# Refining a minibinder against a Flavobacteriaceae iron-sulfur subunit

A glutamate on a short helix stands out at this binding site, where it meets a hydrophobic, a polar and a positively charged side chain of the starting binder. It belongs to the target, the ubiquinol-cytochrome c reductase iron-sulfur subunit from Flavobacteriaceae. All structures and changes in binding described here are computed, and none has been measured.

Target sequence, possibly a single domain of the protein: MLRVSKGEFQQVKGEKQIERDFVVIQSHSMRYPIGIFKTQNSDYLASLMQCTHRGCELNIGGGIFNCPCHGSEFDPSGRVLEGLAEENLKSFEITADNENIYVHVS

Starting minibinder, 65 residues: EIIIRQFLSDRFYIEREDGQVYVRKNKGYDGPELDDDEAEEIYEYLKENYSEEIAEKFLDLYKQQ

Here is the predicted structure of the unmutated complex.
């Protein structure tokens, strides 16, 4: 179980507090990072950043997951949008308390 | 114990582990480059929230494009 502070989704710009839509985490025990998107309802969606087509590591740009190898695209929940991938990304369950989210990687 | 990446834009992110902070380019991103105004905002943000050293590292990466 990986612990992430909810503060990682907060950004201060001048005197304003602006929330980030996502963060990326990686455990030293995992080959691929995990992308965590925060929804408008303050829910969290965690997806493994491994493309389901041929296993290339994804990046995030334009608010979605992008595969640099063959152009597959996945939405913030990990659903396939476009490209050669036919399966959604692996997702992880998230639990939370007041200060942290917990990504269940088992 | 974990590495955390916080994006500054589609082009650059902060990567943090155990009190160490690195600025990195988002490799594989195929969108437009930052303009000078966007880069200045990121520079000032990094200077205020991290250090001048980190902000200068970003500027070095930005100038390499």
């Amino acid at each position: 179980m990986l612990r992430v502070s909810k503060g990682e989704f907060q950004q201060v710009k001048g005197e304003k507090q602006i929330e980030r839509d996502f963060v990326v985490i990686q455990s030293h025990s995992m080959r691929y990072p995990i992308g965590i998107f925060k929804t408008q309802n303050s829910d969290y969606l965690a997806s493994l950043m491994q493309c389901t087509h041929r296993g290339c590591e994804l990046n995030i740009g334009g608010g979605i997951f992008n595969c640099p190898c063959h152009g597959s695209e996945f939405d913030p929940s990990g659903r396939v949008l476009e490209g050669l991938a036919e399966e959604n990304l692996k997702s992880f369950e998230i639990t939370a308390d007041n200060e942290n989210i917990y990504v269940h990687v088992s | 114990e974990i590495i955390i990446r916080q994006f500054l834009s589609d082009r650059f992110y902060i990567e943090r582990e155990d009190g160490q902070v690195y600025v990195r380019k988002n490799k594989g991103y195929d969108g437009p480059e930052l303009d000078d105004d966007e880069a200045e905002e990121i520079y000032e943000y990094l200077k205020e929230n991290y250090s001048e050293e980190i902000a200068e590292k970003f500027l070095d990466l930005y100038k390499q494009q």

The binder's first strand pairs with a target strand, with backbone hydrogen bonds from binder Ile3 and Arg5 to target Gln26 and Val24. The target's glutamate, Glu8, meets binder Ile4, Gln6 and Arg16. Binder loops cover target Asn59 to Gly62, while a binder helix reaches target Gln11, Lys13 and Arg20. Each design is made from, and compared with, the best sequence so far, called the parent sequence.

Design 1. I3T and Q6I alter the first strand, where Ile3 rests against target His28, and Gln6 hydrogen-bonds to target Glu8 and touches Arg20. The pair is predicted to be tolerated, without a gain, so the parent sequence stays. Thr3 keeps the strand pairing but loses His28, while Ile6 lies against target Glu8, Arg20 and Val23. New packing may offset the lost hydrogen bonds, although the two replacements cannot be judged separately.

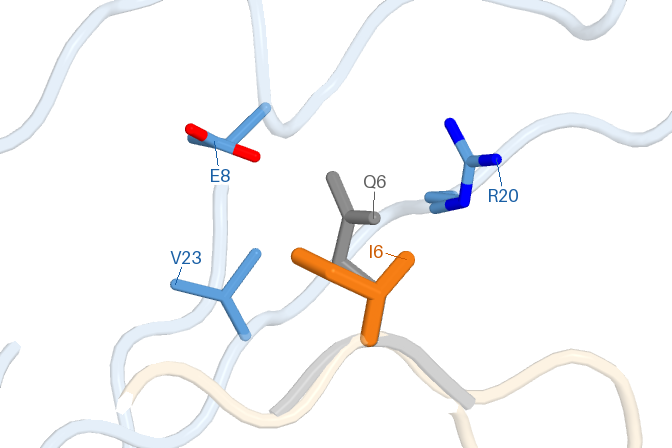
Q6I beside target Glu8, Arg20 and Val23, with the old side chain in gray, the new one in orange and target residues in blue. In every panel, a dashed line is a polar contact in that particular model; some don't hold up in repeat predictions, and the text doesn't count them.

Design 2. I4V shortens a first-strand side chain that leans on target Glu8. Computed binding goes up, and this becomes the parent sequence. Val4 still meets Glu8, and binder Tyr29 now reaches target Asn66. Binder Ile2 loses target Ser27, and binder Glu17 loses its hydrogen bond to target His28. Valine keeps the branched shape that suits a strand, and its smaller size may let the binder settle differently.

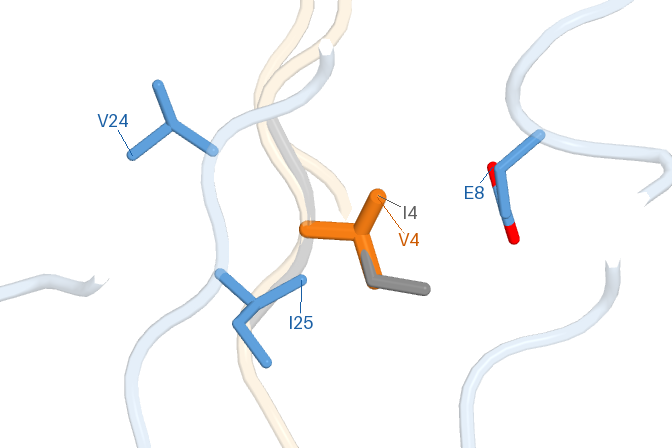
I4V with target Glu8, Val24 and Ile25.

Design 3. D10N removes the charge from a loop residue that sits against target Gly61 and hydrogen-bonds to the Gly62 backbone. The replacement is predicted to be severely damaging. Asn10 only grazes these glycines, and binder Tyr29 loses its contacts with target Gly62 and Asn66. A carboxylate generally accepts backbone hydrogen bonds more strongly than an amide does, which may explain why such a similar shape is not enough.

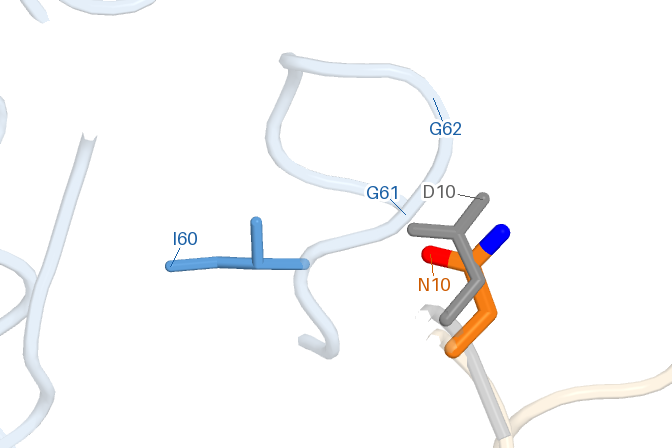
D10N with target Ile60, Gly61 and Gly62.

Design 4. N26L and E48Y change a loop and the helix. Asn26 hydrogen-bonds to the backbone of target Ile60, whereas Glu48 has no lasting target contact. Computed binding goes down sharply. Tyr48 reaches target Gly14, but Leu26 merely brushes target Asn59, and binder Asp10 and Tyr29 both come away from target Gly61. Leucine's side chain cannot form hydrogen bonds, so the loops may have lost an anchor, though either replacement could contribute.

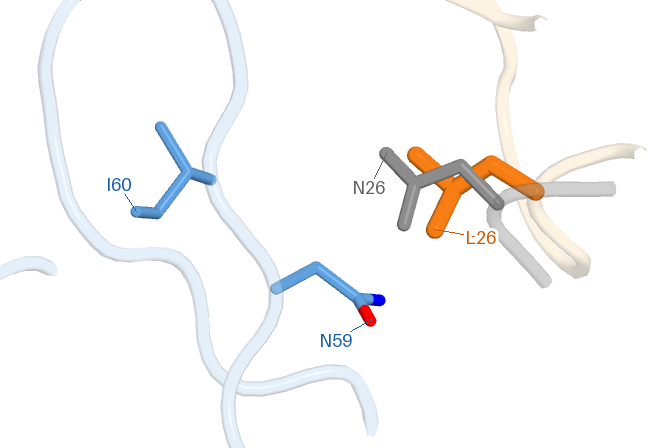
N26L with target Asn59 and Ile60.

Design 5. Q20E adds a negative charge to the third strand, where Gln20 makes no persistent contact with the target. This is predicted to weaken binding. Glu20 also stays clear of the target. Elsewhere, binder Glu17 trades packing for a hydrogen bond with target His28, and binder Glu48 bonds to the backbone of target Gly14. These contacts do not explain the loss.

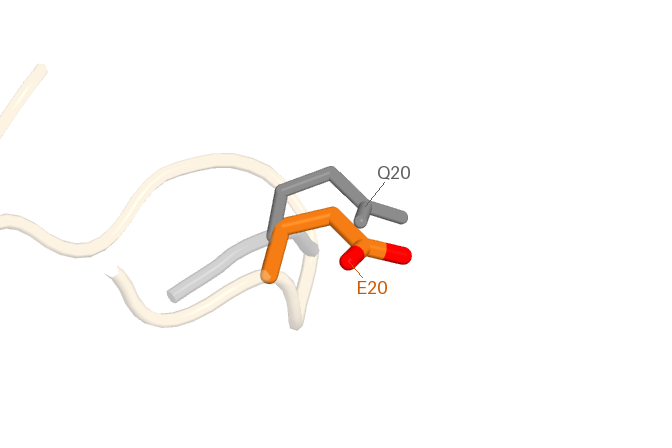
Q20E, with no target residue near enough to be drawn.

Design 6. Y29L replaces a loop tyrosine that lies over target Gly61 and Asn66 and hydrogen-bonds to the Gly62 backbone. Computed binding goes down. Leu29 makes only glancing contact with target Asn59, Ile60, Gly61 and Asn66. Glycines leave the backbone exposed, and a flat ring probably covers such a surface better than a shorter, branched side chain.

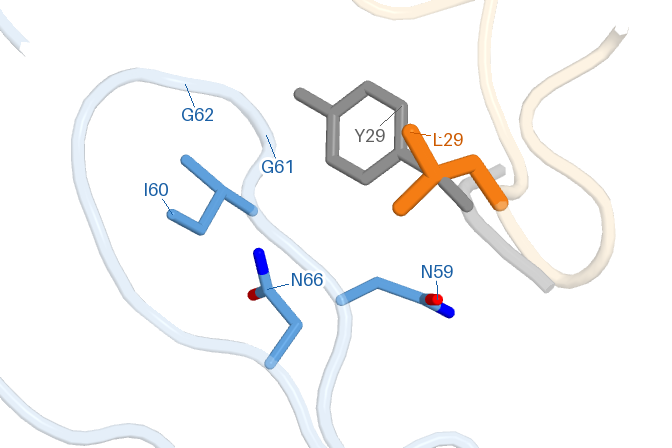
Y29L with target Asn59, Ile60, Gly61, Gly62 and Asn66.

Design 7. Q6M exchanges the first-strand glutamine that hydrogen-bonds to the side chain and backbone of target Glu8. The replacement is predicted to be damaging. Met6 gives up those bonds and touches target Gln11 instead. Isoleucine also lost them in design 1, but stayed against target Glu8, Arg20 and Val23. Flexible methionine may not offer equivalent compensation.

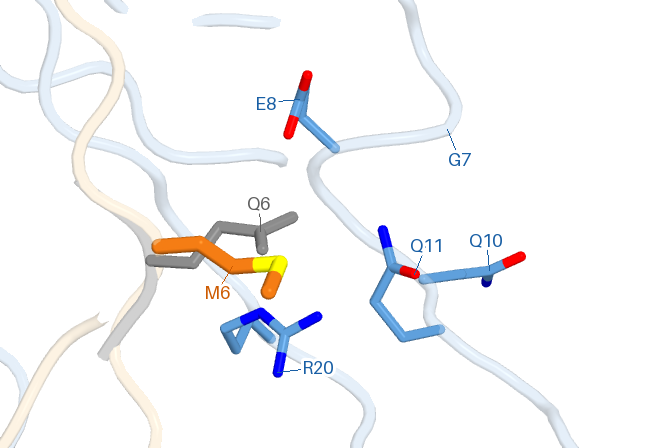
Q6M with target Gly7, Glu8, Gln10, Gln11 and Arg20.

Design 8. Y29T puts a small polar residue in place of the loop tyrosine that contacts target Gly61, Gly62 and Asn66. Binding is predicted to weaken. Thr29 retains only a faint contact with target Asn59. Although threonine also carries a hydroxyl, it is probably too short to reach the surface that tyrosine covers.

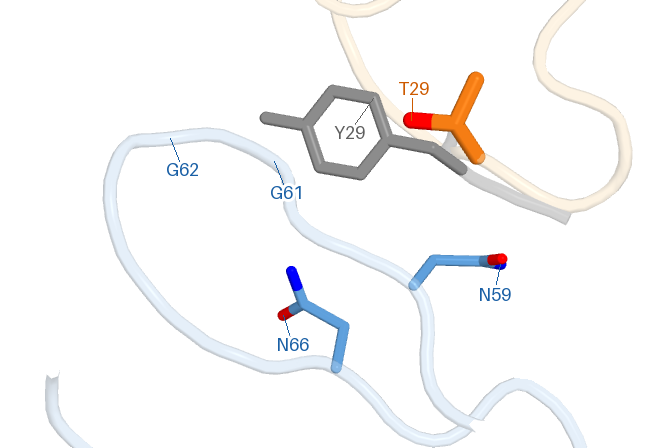
Y29T with target Asn59, Gly61, Gly62 and Asn66.

Design 9. R16K swaps one positive residue for another on the second strand, where Arg16 forms a salt bridge with target Glu8. Computed binding is essentially unchanged, and the parent sequence is kept. Lys16 preserves the bridge, suggesting that either positive group can serve. Binder Asn49 gains a hydrogen bond to the backbone of target Val12, while binder Arg5 loses its salt bridge with target Glu57.

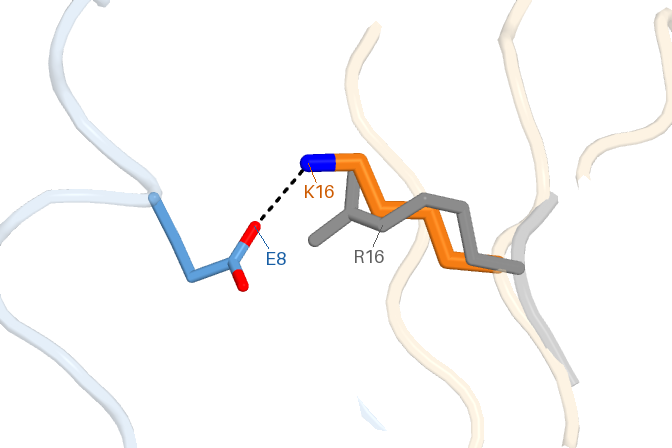
R16K with target Glu8.

Design 10. G28F adds an aromatic ring at a loop glycine that lies at the edge of contact with target Asn59 and Pro68. Computed binding goes down. Phe28 does settle against both residues, but binder Arg5 loses its links to target Gln26 and Glu57, and binder Asp10 leaves target Gly61. The added bulk, or the loss of glycine's flexibility, may buy local packing at the expense of the wider fit.

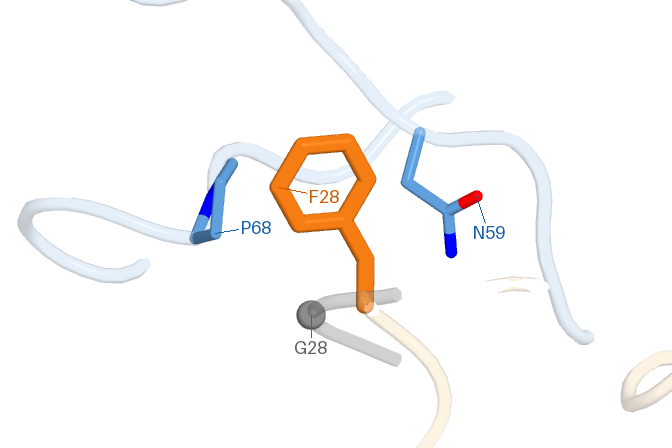
G28F with target Asn59 and Pro68.

Design 11. Y29F removes the hydroxyl from the tyrosine that covers target Gly61 and Asn66 and bonds to the Gly62 backbone. The replacement is predicted to be tolerated, with no advantage, and is not carried forward. Phe29 loses the hydrogen bond but keeps the packing. Taken with leucine and threonine, this suggests that the aromatic ring matters more here than the hydroxyl.

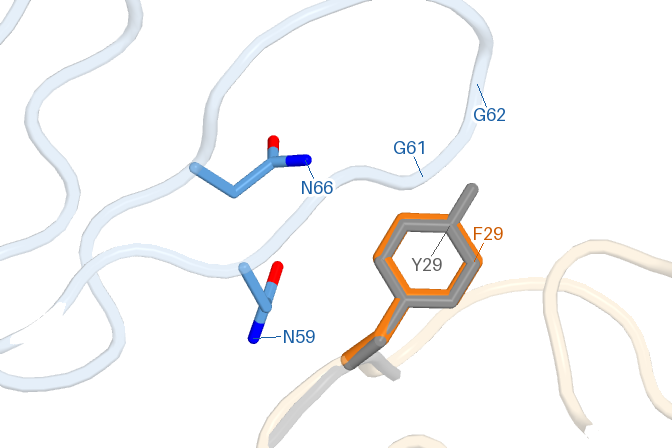
Y29F with target Asn59, Gly61, Gly62 and Asn66.

Design 12. E17T and Y29T are made together. Glu17, on the second strand, rests against target His28, while Tyr29 meets target Gly61, Gly62 and Asn66. The combination is predicted to weaken binding. Thr17 hardly reaches His28, and Thr29 only skims target Asn59 and Gly61. Y29T alone is already predicted to be damaging, so the missing ring could account for the result, leaving the effect of E17T uncertain.

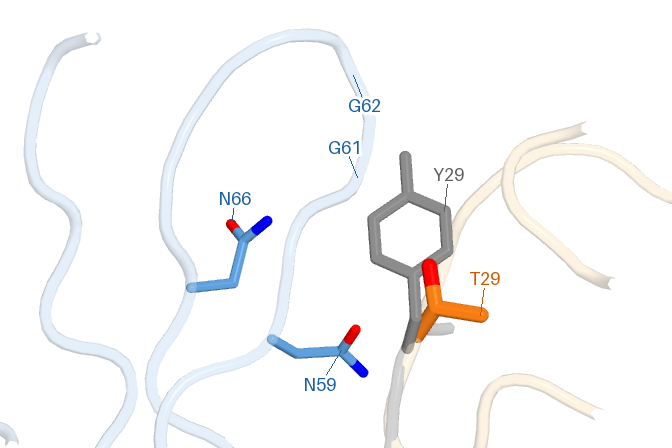
Y29T in the paired replacement, with target Asn59, Gly61, Gly62 and Asn66.

Design 13. I3Y and N26W introduce large aromatic residues. Ile3 pairs with target Gln26 and touches His28, and Asn26 bonds to the backbone of target Ile60. Together they are predicted to be highly damaging. Tyr3 keeps its predecessor's contacts and adds a hydrogen bond to His28. Trp26 lies against target Asn59 without the Ile60 bond, and binder Tyr29 loses target Gly61 and Gly62. As in design 4, losing Asn26 may unsettle the loop, but neither design isolates that change.

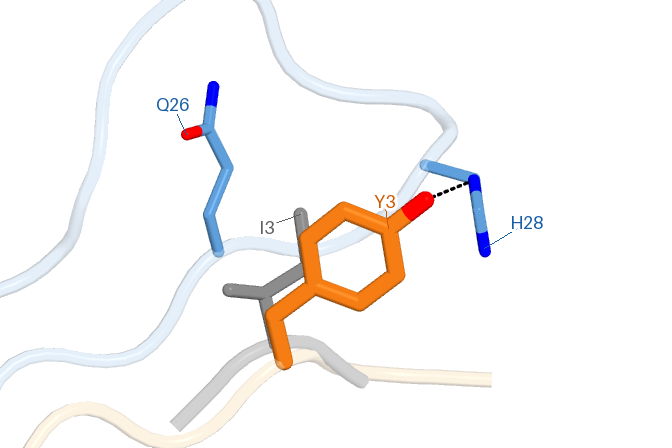
I3Y with target Gln26 and His28.

Design 14. R16K and D18S change the arginine that bridges to target Glu8 and a nearby loop aspartate that just brushes target His28. The pair is predicted to strengthen binding, and both enter the parent sequence. Lys16 keeps the bridge, Ser18 has no stable target contact, and binder Glu17 hydrogen-bonds to His28. Binder Asn49 and Arg5 change as in design 9. Since R16K alone is neutral, D18S appears to make the difference, by itself or with lysine. Removing a negative charge beside Glu17 may help, but the His28 bond is not a sufficient explanation, because it also appears in poorer designs.

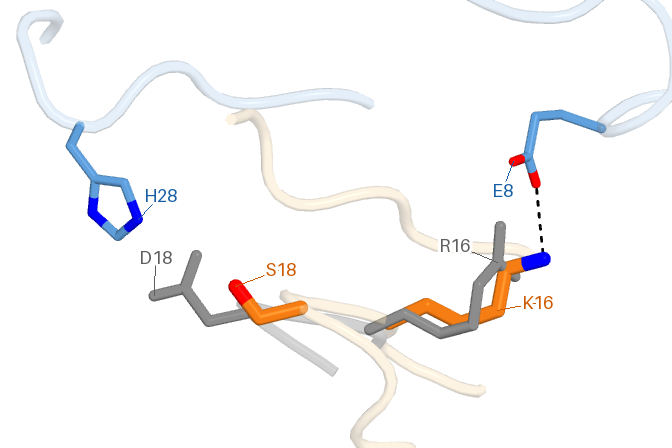
R16K and D18S with target Glu8 and His28.

Design 15. I2L moves the side-chain branch of a residue just before the first strand, where Ile2 contacts target Ile25. Computed binding goes down steeply. Leu2 touches target Leu2, Ile25 and Ser27, but binder Gln6 loses its hydrogen bonds to target Glu8 and its contact with Arg20. A new fit at one end of the strand may pull the other end out of place.

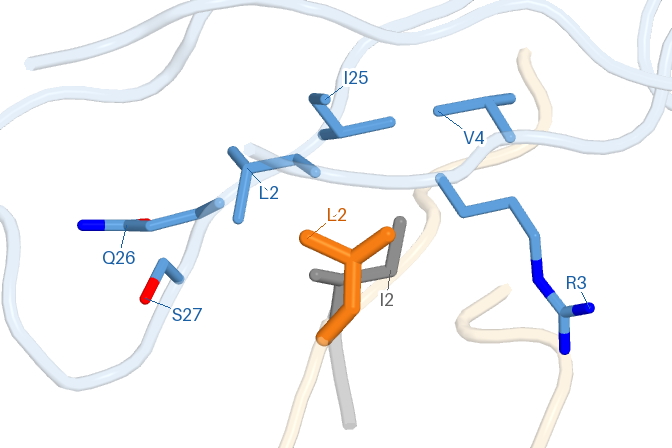
I2L with target Leu2, Arg3, Val4, Ile25, Gln26 and Ser27.

Design 16. F7L replaces the first-strand ring that rests against target Phe22. This is predicted to weaken binding greatly. Leu7 still meets Phe22, and its backbone hydrogen-bonds to target Arg20. However, binder Asp10 loses target Gly61 and Gly62, and binder Asn26 loses target Ile60. The larger ring may help to position the neighboring loops.

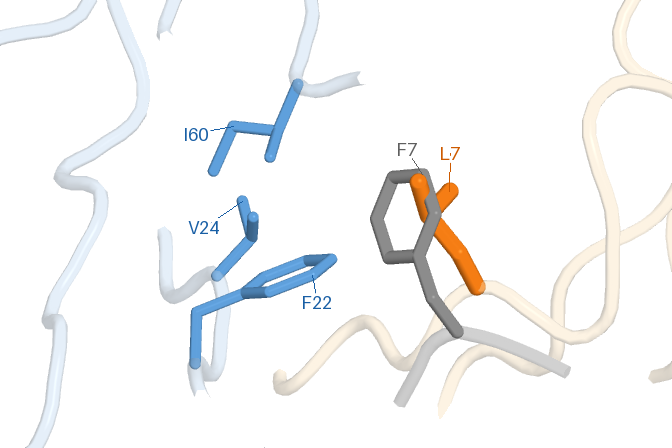
F7L with target Phe22, Val24 and Ile60.

The best sequence overall is design 14, which carries I4V, R16K and D18S. Its predicted binding is far better than that of the starting minibinder, and its interface is modelled with confidence.

Final sequence: EIIVRQFLSDRFYIEKESGQVYVRKNKGYDGPELDDDEAEEIYEYLKENYSEEIAEKFLDLYKQQ

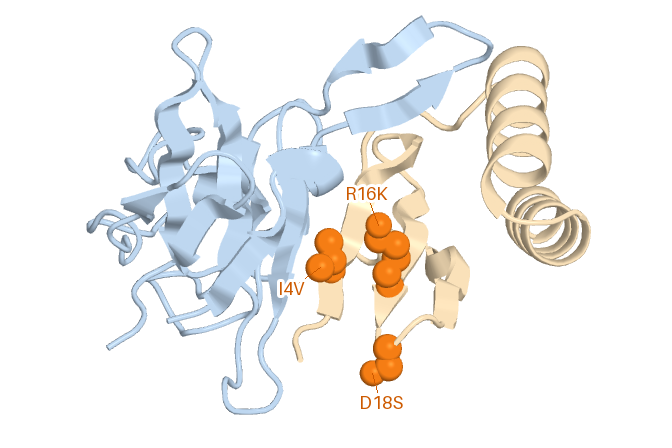
The whole final complex, with the target in pale blue, the binder in pale orange and the side chains changed by I4V, R16K and D18S as orange spheres.

Against this target, the predictions favor a binder strand that pairs through positions 3 and 5 with target Gln26 and Val24. In and beside that strand, they prefer isoleucine to leucine at position 2, valine to isoleucine at 4, and phenylalanine to leucine at 7. Target Glu8 is well served by a hydrogen-bonding glutamine at binder position 6 and a positive residue at 16. Near target His28, the favored binder keeps Glu17, with a small, neutral serine at 18 alongside Lys16.

Across target Ile60 to Gly62, the predictions favor side chains suited to exposed backbone: a carboxylate at binder position 10, an aromatic ring at 29 and probably asparagine at 26. They disfavor methionine at 6, a neutral amide at 10, glutamate at 20, a bulky ring at 28 and smaller, nonaromatic residues at 29. Above all, they favor preserving the existing strand and loop contacts over adding local packing that displaces them.